# Fitting a Nanobody to a Charged Surface

A surface that mixes charged side chains with small hydrophobic patches poses a chemical problem: a binder must cover the nonpolar groups while compensating the polar ones for the water they lose. Here that surface belonged to a phosphatidylserine/phosphatidylglycerophosphate/cardiolipin synthase, possibly a single domain of it.

Target: MTTFAIDGVRINPATDRVTHVRWAPVDLRTHEWLSPTAIVEVAEVVRAIHAGDVGWSLFTLGGARFLGPKIKIVTHTNGPDGIDTEDPDGSVEKSMDDLPQV

Starting nanobody: QVQLVESGGGSVQAGGSLRLSCAASGYPISRLRMAWFRQAPGKGDERVAVILTKQGLINYADSVKGRFTISQDNAKNTVYLQMNSLKPEDTALYYCASAPRLLDRGSYDNWGQGTQVTVSS

Modelled complex:
Amino acid sequence: MTTFAIDGVRINPATDRVTHVRWAPVDLRTHEWLSPTAIVEVAEVVRAIHAGDVGWSLFTLGGARFLGPKIKIVTHTNGPDGIDTEDPDGSVEKSMDDLPQV
Amino acid sequence: QVQLVESGGGSVQAGGSLRLSCAASGYPISRLRMAWFRQAPGKGDERVAVILTKQGLINYADSVKGRFTISQDNAKNTVYLQMNSLKPEDTALYYCASAPRLLDRGSYDNWGQGTQVTVSS
């Protein structure tokens, strides 16, 4: 089981879907990358979560890095599964589409 | 709760232009995905333009590309659709929609009532 973070997204405006992310394994205590980041297709993230890995959004505010909501899988009515950020009670203001574009 | 009110519809001769407005209240459009849809008689809904305001990305349906332009004015909390080189096929009820999140193409939380556009040949 690996813990990873996503700090950037690529969105296709024709579909309103995230197609790629910037990610790497992360230390949850320090918020430091454990390896260099890479840009990958969303399908790779979906596979990682299905394999038991746990993902988090990672934001930069005032030069400091903060973990945001966890990453969840979204089932689409048309096309392959995607991802989004969890918002279990509707109170979280930061979501996947607040991440920088890559 | 976001409320959306369209204006600017009307009748125009083919080749003419119209500018539609979608005034939003209750939430800043700078944080929303905003789209224009149209419903023509006997057809399903078509998303003609979208602006992903947070990301600064825009997309058009192929049927209107090069003729229609979506834009926004954050100070007025309003999204526009400039429609040029209008054709009779553009006759439809035009309405705007908004969503705070990117989930699914059909996942808009708020919808306007629409404004009628009629293009005479």

All structures and binding effects described here were predicted by computation, not measured in a laboratory. Residues are numbered sequentially along each chain, without an antibody numbering scheme. Each round mutated the best nanobody so far, called the parent sequence. The starting design could not be placed reliably on the target.

## Round 1: Met34Val

Met34Val, in the first binding loop (CDR1), was predicted to strengthen binding greatly and was kept. The nanobody acquired a defined pose, yet Val34 made no persistent contact with the target. The benefit was presumably indirect, perhaps arising from how this residue supported the loop.

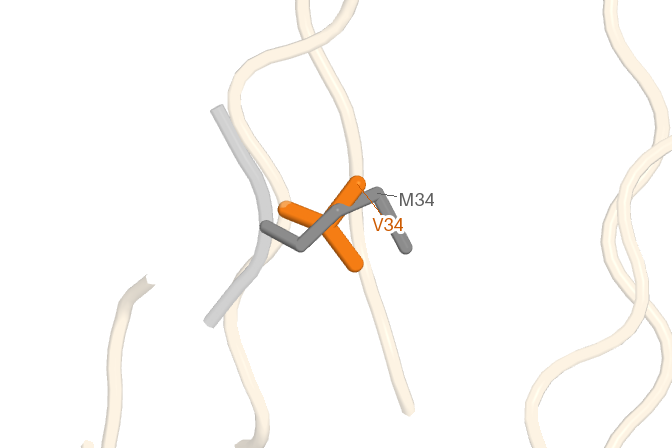
Met34Val, with the old side chain gray and the new one orange; target residues, blue in close-ups, are too distant to appear here. Throughout, dashed lines are the polar contacts of just the one model drawn; some don't hold up in repeat predictions, and the text doesn't count them.

## Round 2: Leu102Phe

Leu102Phe, in CDR3, was predicted to weaken binding sharply and was discarded. Leucine had rested against target Ile11, Asp16, Arg17 and Asp97, with its backbone hydrogen-bonded to Asp97. With phenylalanine, no reliable pose emerged, suggesting that this parent sequence could not accommodate the larger ring.

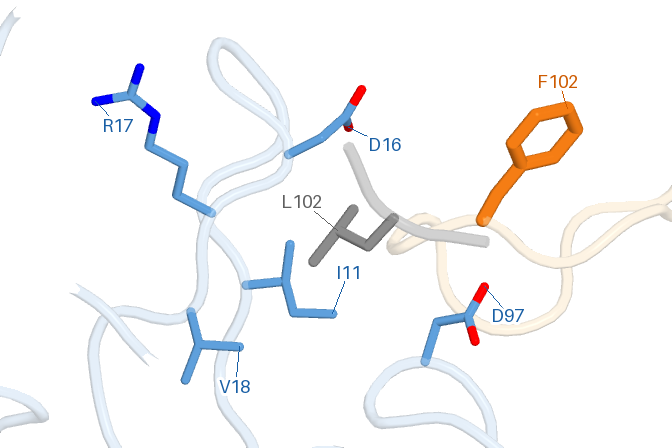
Leu102Phe with target Ile11, Asp16, Arg17, Val18 and Asp97.

## Round 3: Leu52Phe/Gln55Asn/Arg105Gly

Leu52Phe/Gln55Asn/Arg105Gly was predicted to strengthen binding, and the variant became the parent sequence. In CDR2, Phe52 retained leucine's contact with target Pro13 and also reached Ile11 and Asp16. The shorter Asn55 preserved a hydrogen bond to the backbone of target Asp97 but gave up Ile11 and Gln101. In CDR3, Gly105 only grazed the target, as arginine had.

Elsewhere, binder Tyr108 gained a hydrogen bond to target Asp16, while binder Leu102 lost its backbone hydrogen bond and its packing against target Asp16 and Arg17. No single mutation could be credited.

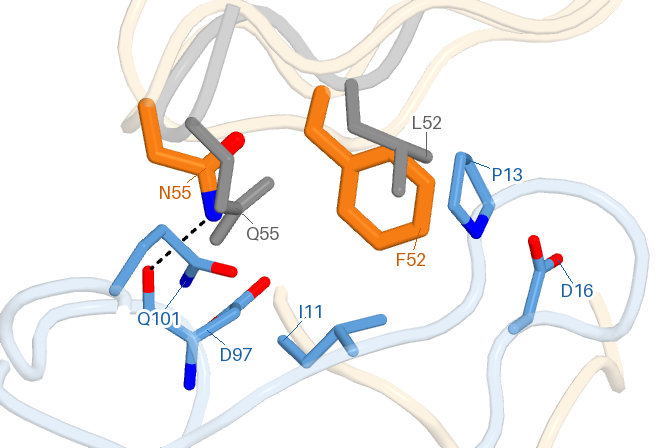
Leu52Phe and Gln55Asn with target Ile11, Pro13, Asp16, Asp97 and Gln101.

## Round 4: Arg101Ala

Predicted binding weakened severely with Arg101Ala, so the CDR3 arginine stayed. It had lain against target Asp87 and Ser95, forming a salt bridge with the aspartate. Alanine offers neither that reach nor that charge, which probably explained why the complex became uncertain.

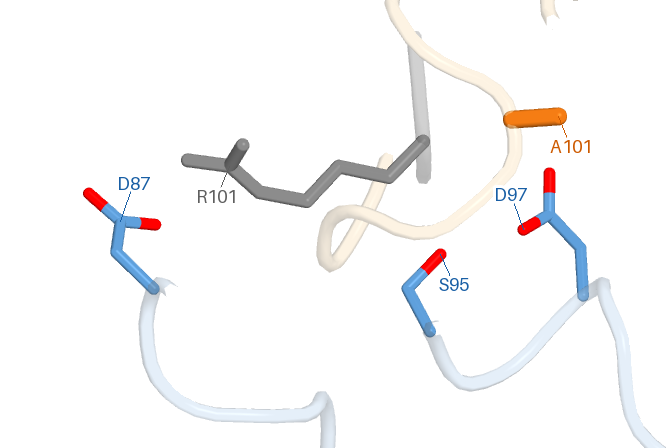
Arg101Ala laid onto the earlier pose, with target Asp87, Ser95 and Asp97.

## Round 5: Leu102Phe

Tried on the current parent sequence, Leu102Phe was predicted to strengthen binding greatly and was carried forward. Leucine had touched target Ile11 and Met96. The ring kept these contacts and extended to Asp16, Arg17, Val18, Asp84 and Asp97, while the residue's backbone hydrogen-bonded to target Ser95.

New hydrogen bonds also joined binder Arg101 to the backbone of target Val92, binder Asp104 to target His76, and the backbones of binder Gly105 and target Asp16. Binder Arg33, Phe52 and Tyr108 lost contacts with that aspartate. The contrast with round 2 suggested that the round 3 mutations had let the loop seat a ring: a mutation's effect can depend on the surrounding sequence.

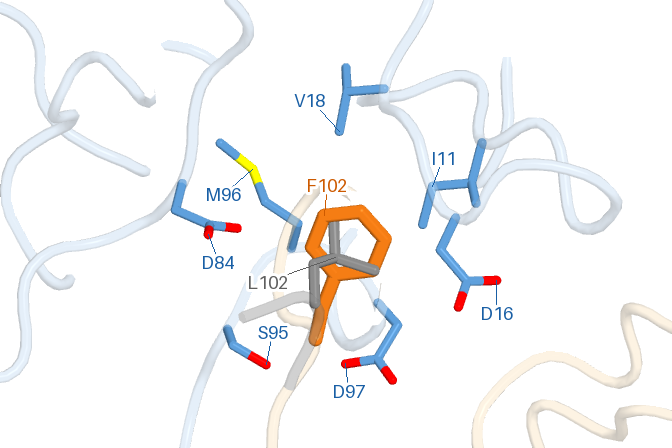
Leu102Phe with target Ile11, Asp16, Val18, Asp84, Ser95, Met96 and Asp97.

## Round 6: Leu57Phe/Arg101Met/Asp104His

Together, Leu57Phe/Arg101Met/Asp104His greatly weakened predicted binding and were dropped. Binder Leu57 had covered target Ile11 and Pro13. Binder Arg101 had paired with target Asp87 and hydrogen-bonded to the backbone of Thr85, Val92 and Lys94, while binder Asp104 had paired with target Arg17. The variant had no dependable pose, plausibly through loss of complementary charges, although the individual effects could not be separated.

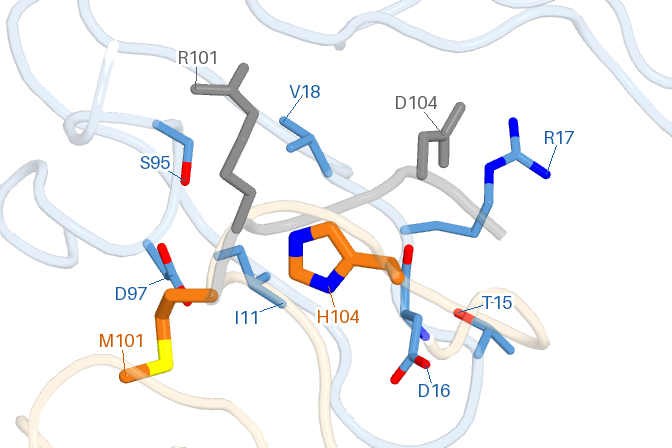
Arg101Met and Asp104His laid onto the earlier pose, with target residues including Asp16, Arg17, Ser95 and Asp97.

## Round 7: Leu57Ala

Leu57Ala, in CDR2, was predicted to weaken binding substantially and was rejected. No convincing complex remained. Alanine was probably too short to replace leucine against target Ile11 and Pro13, leaving that hydrophobic patch poorly covered.

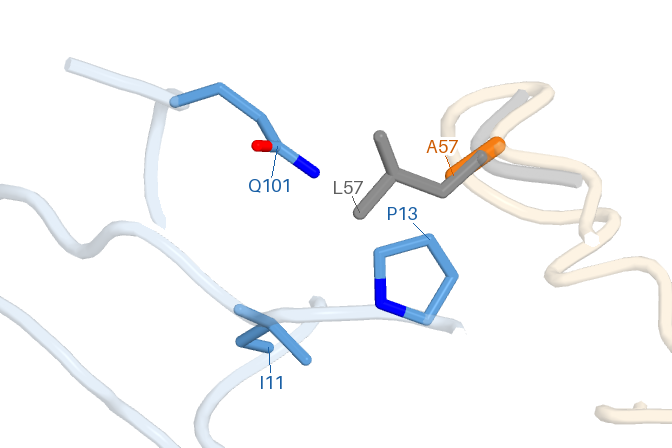
Leu57Ala with target Ile11, Pro13 and Gln101.

## Round 8: Pro100Leu

Weaker binding was predicted for Pro100Leu, and the parent sequence stood. The CDR3 proline had no lasting target contact, whereas leucine reached target Val92. The added contact did not explain the loss; proline's restricted backbone may have helped shape the loop.

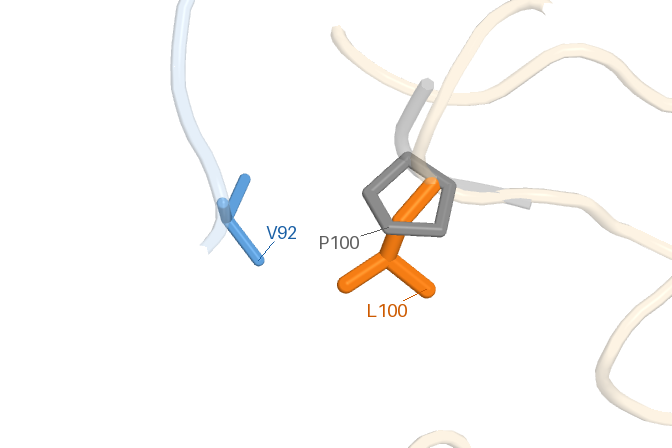
Pro100Leu with target Val92.

## Round 9: Asn55Asp

Asn55Asp was predicted to weaken binding greatly and was set aside. Asparagine had leaned on target Gln101, but the variant could not be positioned with confidence. Because the side chains are similar in size, a likely cause was the new negative charge near target Asp97 and Asp98.

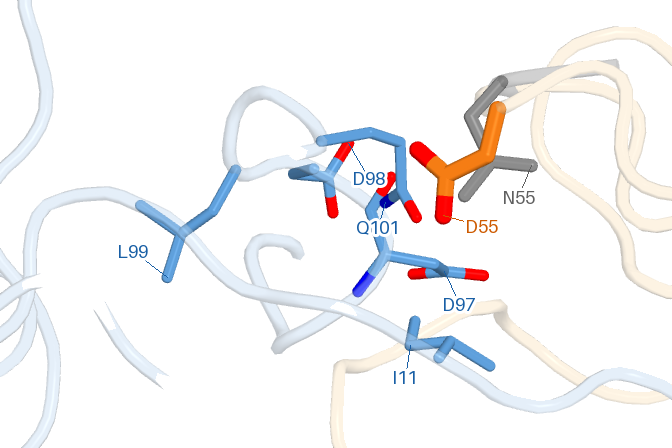
Asn55Asp laid onto the earlier pose, with target Ile11, Asp97, Asp98, Leu99 and Gln101.

## Round 10: Phe102Arg

With Phe102Arg, predicted binding fell steeply, so phenylalanine remained. The ring's neighbours had included target Ile11, Val18 and Met96, and the pose became unreliable without it. Burying a charge among those nonpolar groups probably cost more than the nearby aspartates could repay.

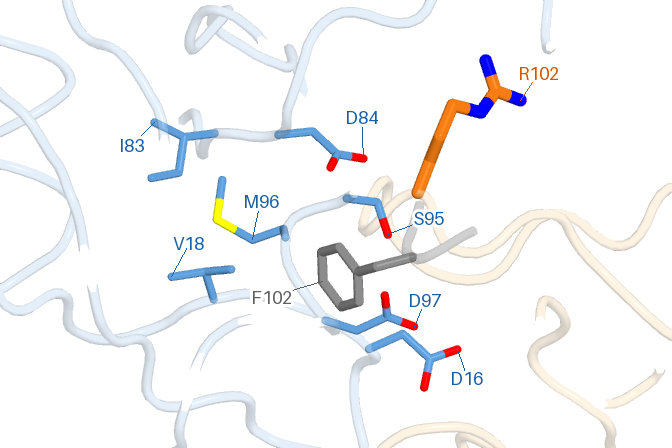
Phe102Arg with target residues including Asp16, Val18, Asp84, Met96 and Asp97.

## Round 11: Asn55His

Asn55His was predicted to weaken binding sharply and was not kept. Histidine maintained the contact with target Gln101, pressed against Asp97 and hydrogen-bonded to the backbone of Asp97 and Leu99. Binder Phe52 regained target Asp16, while binder Arg101 lost its hydrogen bond to target Val92. These changes did not readily explain so large a decline.

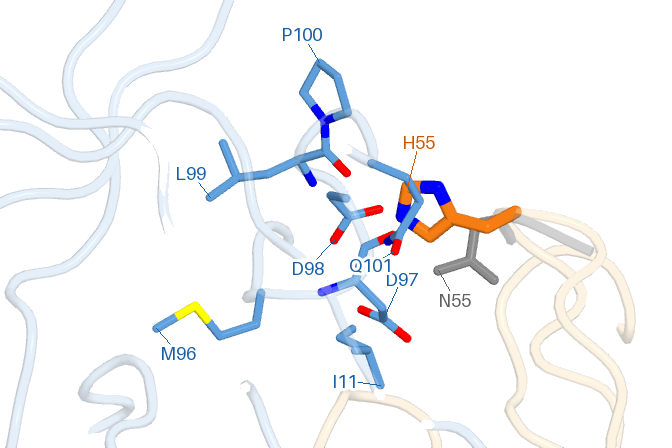
Asn55His with target residues including Asp97, Leu99 and Gln101.

## Round 12: Asp104Pro

Asp104Pro brought a large predicted weakening and was discarded. Besides its salt bridge with target Arg17, the CDR3 aspartate had touched Val74, hydrogen-bonded to His76 and bonded through its backbone to Asp84. Proline lacks both the carboxylate and a backbone NH, and either loss, or its rigidity, could explain why no clear pose survived.

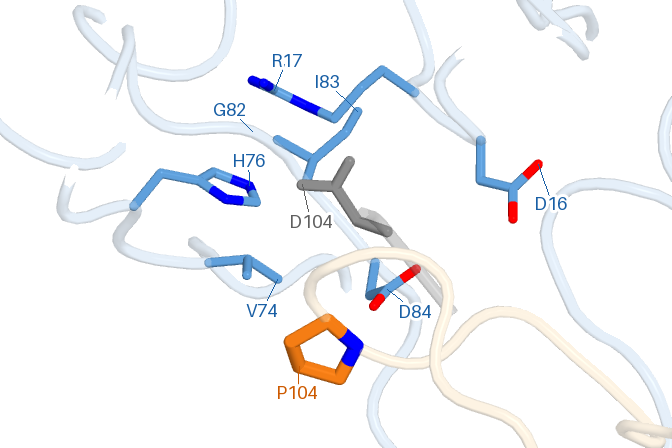
Asp104Pro laid onto the earlier pose, with target residues including Arg17, Val74, His76 and Asp84.

## Round 13: Lys54Val/Asn55Val/Gly105Ala

Lys54Val/Asn55Val/Gly105Ala was predicted to weaken binding severely, leaving the parent sequence unchanged. Binder Lys54 had formed salt bridges with target Asp97 and Asp98, binder Asn55 had touched target Gln101, and binder Gly105 had bonded backbone to backbone with target Asp16. The variant lacked a credible pose. Lost charge pairing, branching at position 55 or reduced backbone freedom at 105 might each have contributed.

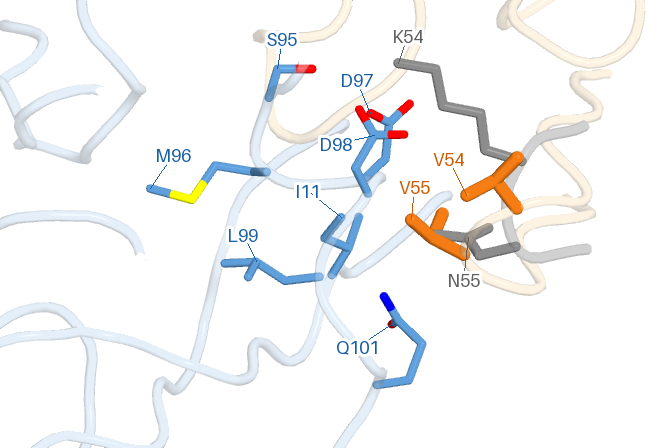
Lys54Val and Asn55Val laid onto the earlier pose, with target residues including Asp97, Asp98 and Gln101.

## Round 14: Arg101Thr

Much weaker binding was predicted for Arg101Thr, which was rejected. As with alanine, the nanobody's placement became uncertain. Threonine can form hydrogen bonds, but it is uncharged and was probably too short to span target Asp87 and the backbone of Thr85, Val92 and Lys94.

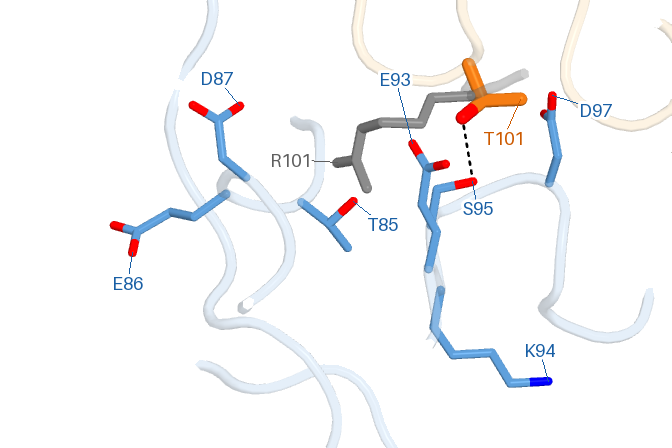
Arg101Thr with target residues including Thr85, Asp87, Lys94 and Ser95.

## Round 15: Arg31Lys/Lys54Leu/Leu103Val

Arg31Lys/Lys54Leu/Leu103Val left predicted binding essentially unchanged and was not adopted. In CDR1, Arg31 had paired with target Asp98 while lying near the like-charged Lys94; its replacement paired with target Glu93. Binder Leu54 lost lysine's salt bridges to target Asp97 and Asp98, and position 103 remained marginal.

Binder Arg33 took over those salt bridges and hydrogen-bonded to target Ser95, possibly compensating. Meanwhile, binder Phe52, Phe102 and Asp104 lost packing against target Ile11, Arg17 and Val74, respectively.

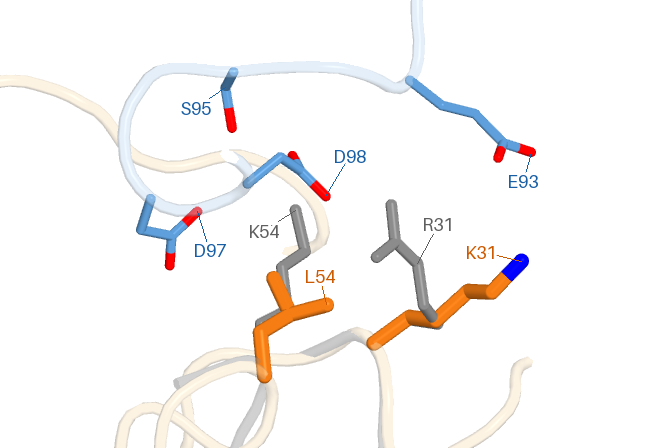
Arg31Lys and Lys54Leu with target Glu93, Ser95, Asp97 and Asp98.

## Round 16: Leu103Arg

Leu103Arg, in CDR3, was predicted to strengthen binding and was kept. Like leucine, arginine only brushed target Asp16 and Asp84, but neighbouring binder Asp104 gained packing against target Arg17 and a hydrogen bond to the backbone of Val18. The benefit may have come from this adjustment or from longer-range attraction to the aspartates.

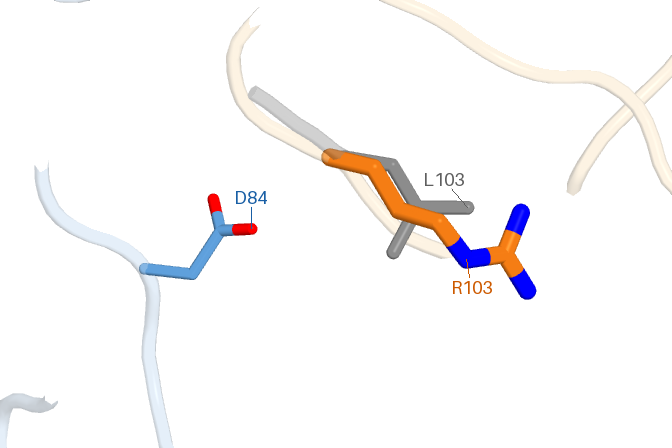
Leu103Arg with target Asp84.

## What this target wants from a binder

The best design overall was: QVQLVESGGGSVQAGGSLRLSCAASGYPISRLRVAWFRQAPGKGDERVAVIFTKNGLINYADSVKGRFTISQDNAKNTVYLQMNSLKPEDTALYYCASAPRFRDGGSYDNWGQGTQVTVSS

It carried Met34Val/Leu52Phe/Gln55Asn/Leu102Phe/Leu103Arg/Arg105Gly, had a confidently modelled interface, and was predicted to bind far more strongly than the starting nanobody.

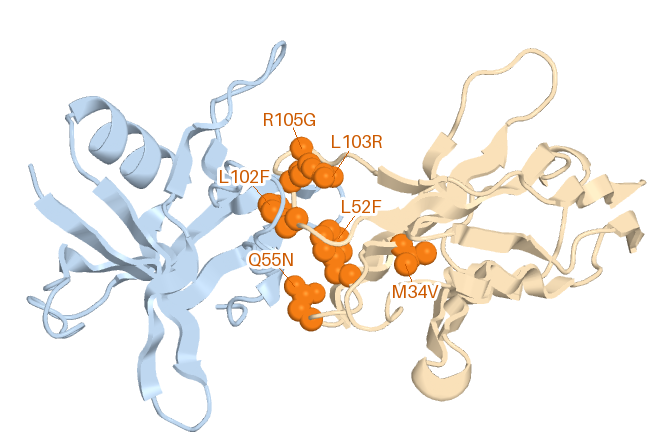
The final complex, with the target pale blue, the binder pale orange and side chains that differ from the start as orange spheres.

The predictions favored an interface centred on CDR3, with an aromatic ring between complementary charges. Binder Arg101 engaged target Asp87 and the nearby backbone, binder Phe102 covered target Ile11, Val18 and Met96, and binder Asp104 met target Arg17 and His76. The ring was favored only after the binder had acquired Phe52, Asn55 and Gly105, the last of which bonded to the target backbone.

In CDR2, the predictions favored sizeable hydrophobic side chains, Phe52 and Leu57, over target Ile11 and Pro13, and a small neutral amide at 55. Target Asp97 and Asp98 appeared to prefer a positive partner, though not necessarily binder Lys54, and framework Arg47 supplied one for target Asp16. Binder Val34, Pro100 and Arg103 were preferred despite little direct contact.

The predictions argued against shortening binder Arg101 or Leu57, putting arginine at 102 or proline at 104, and placing aspartate or histidine at 55. Added contacts alone did not ensure stronger predicted binding.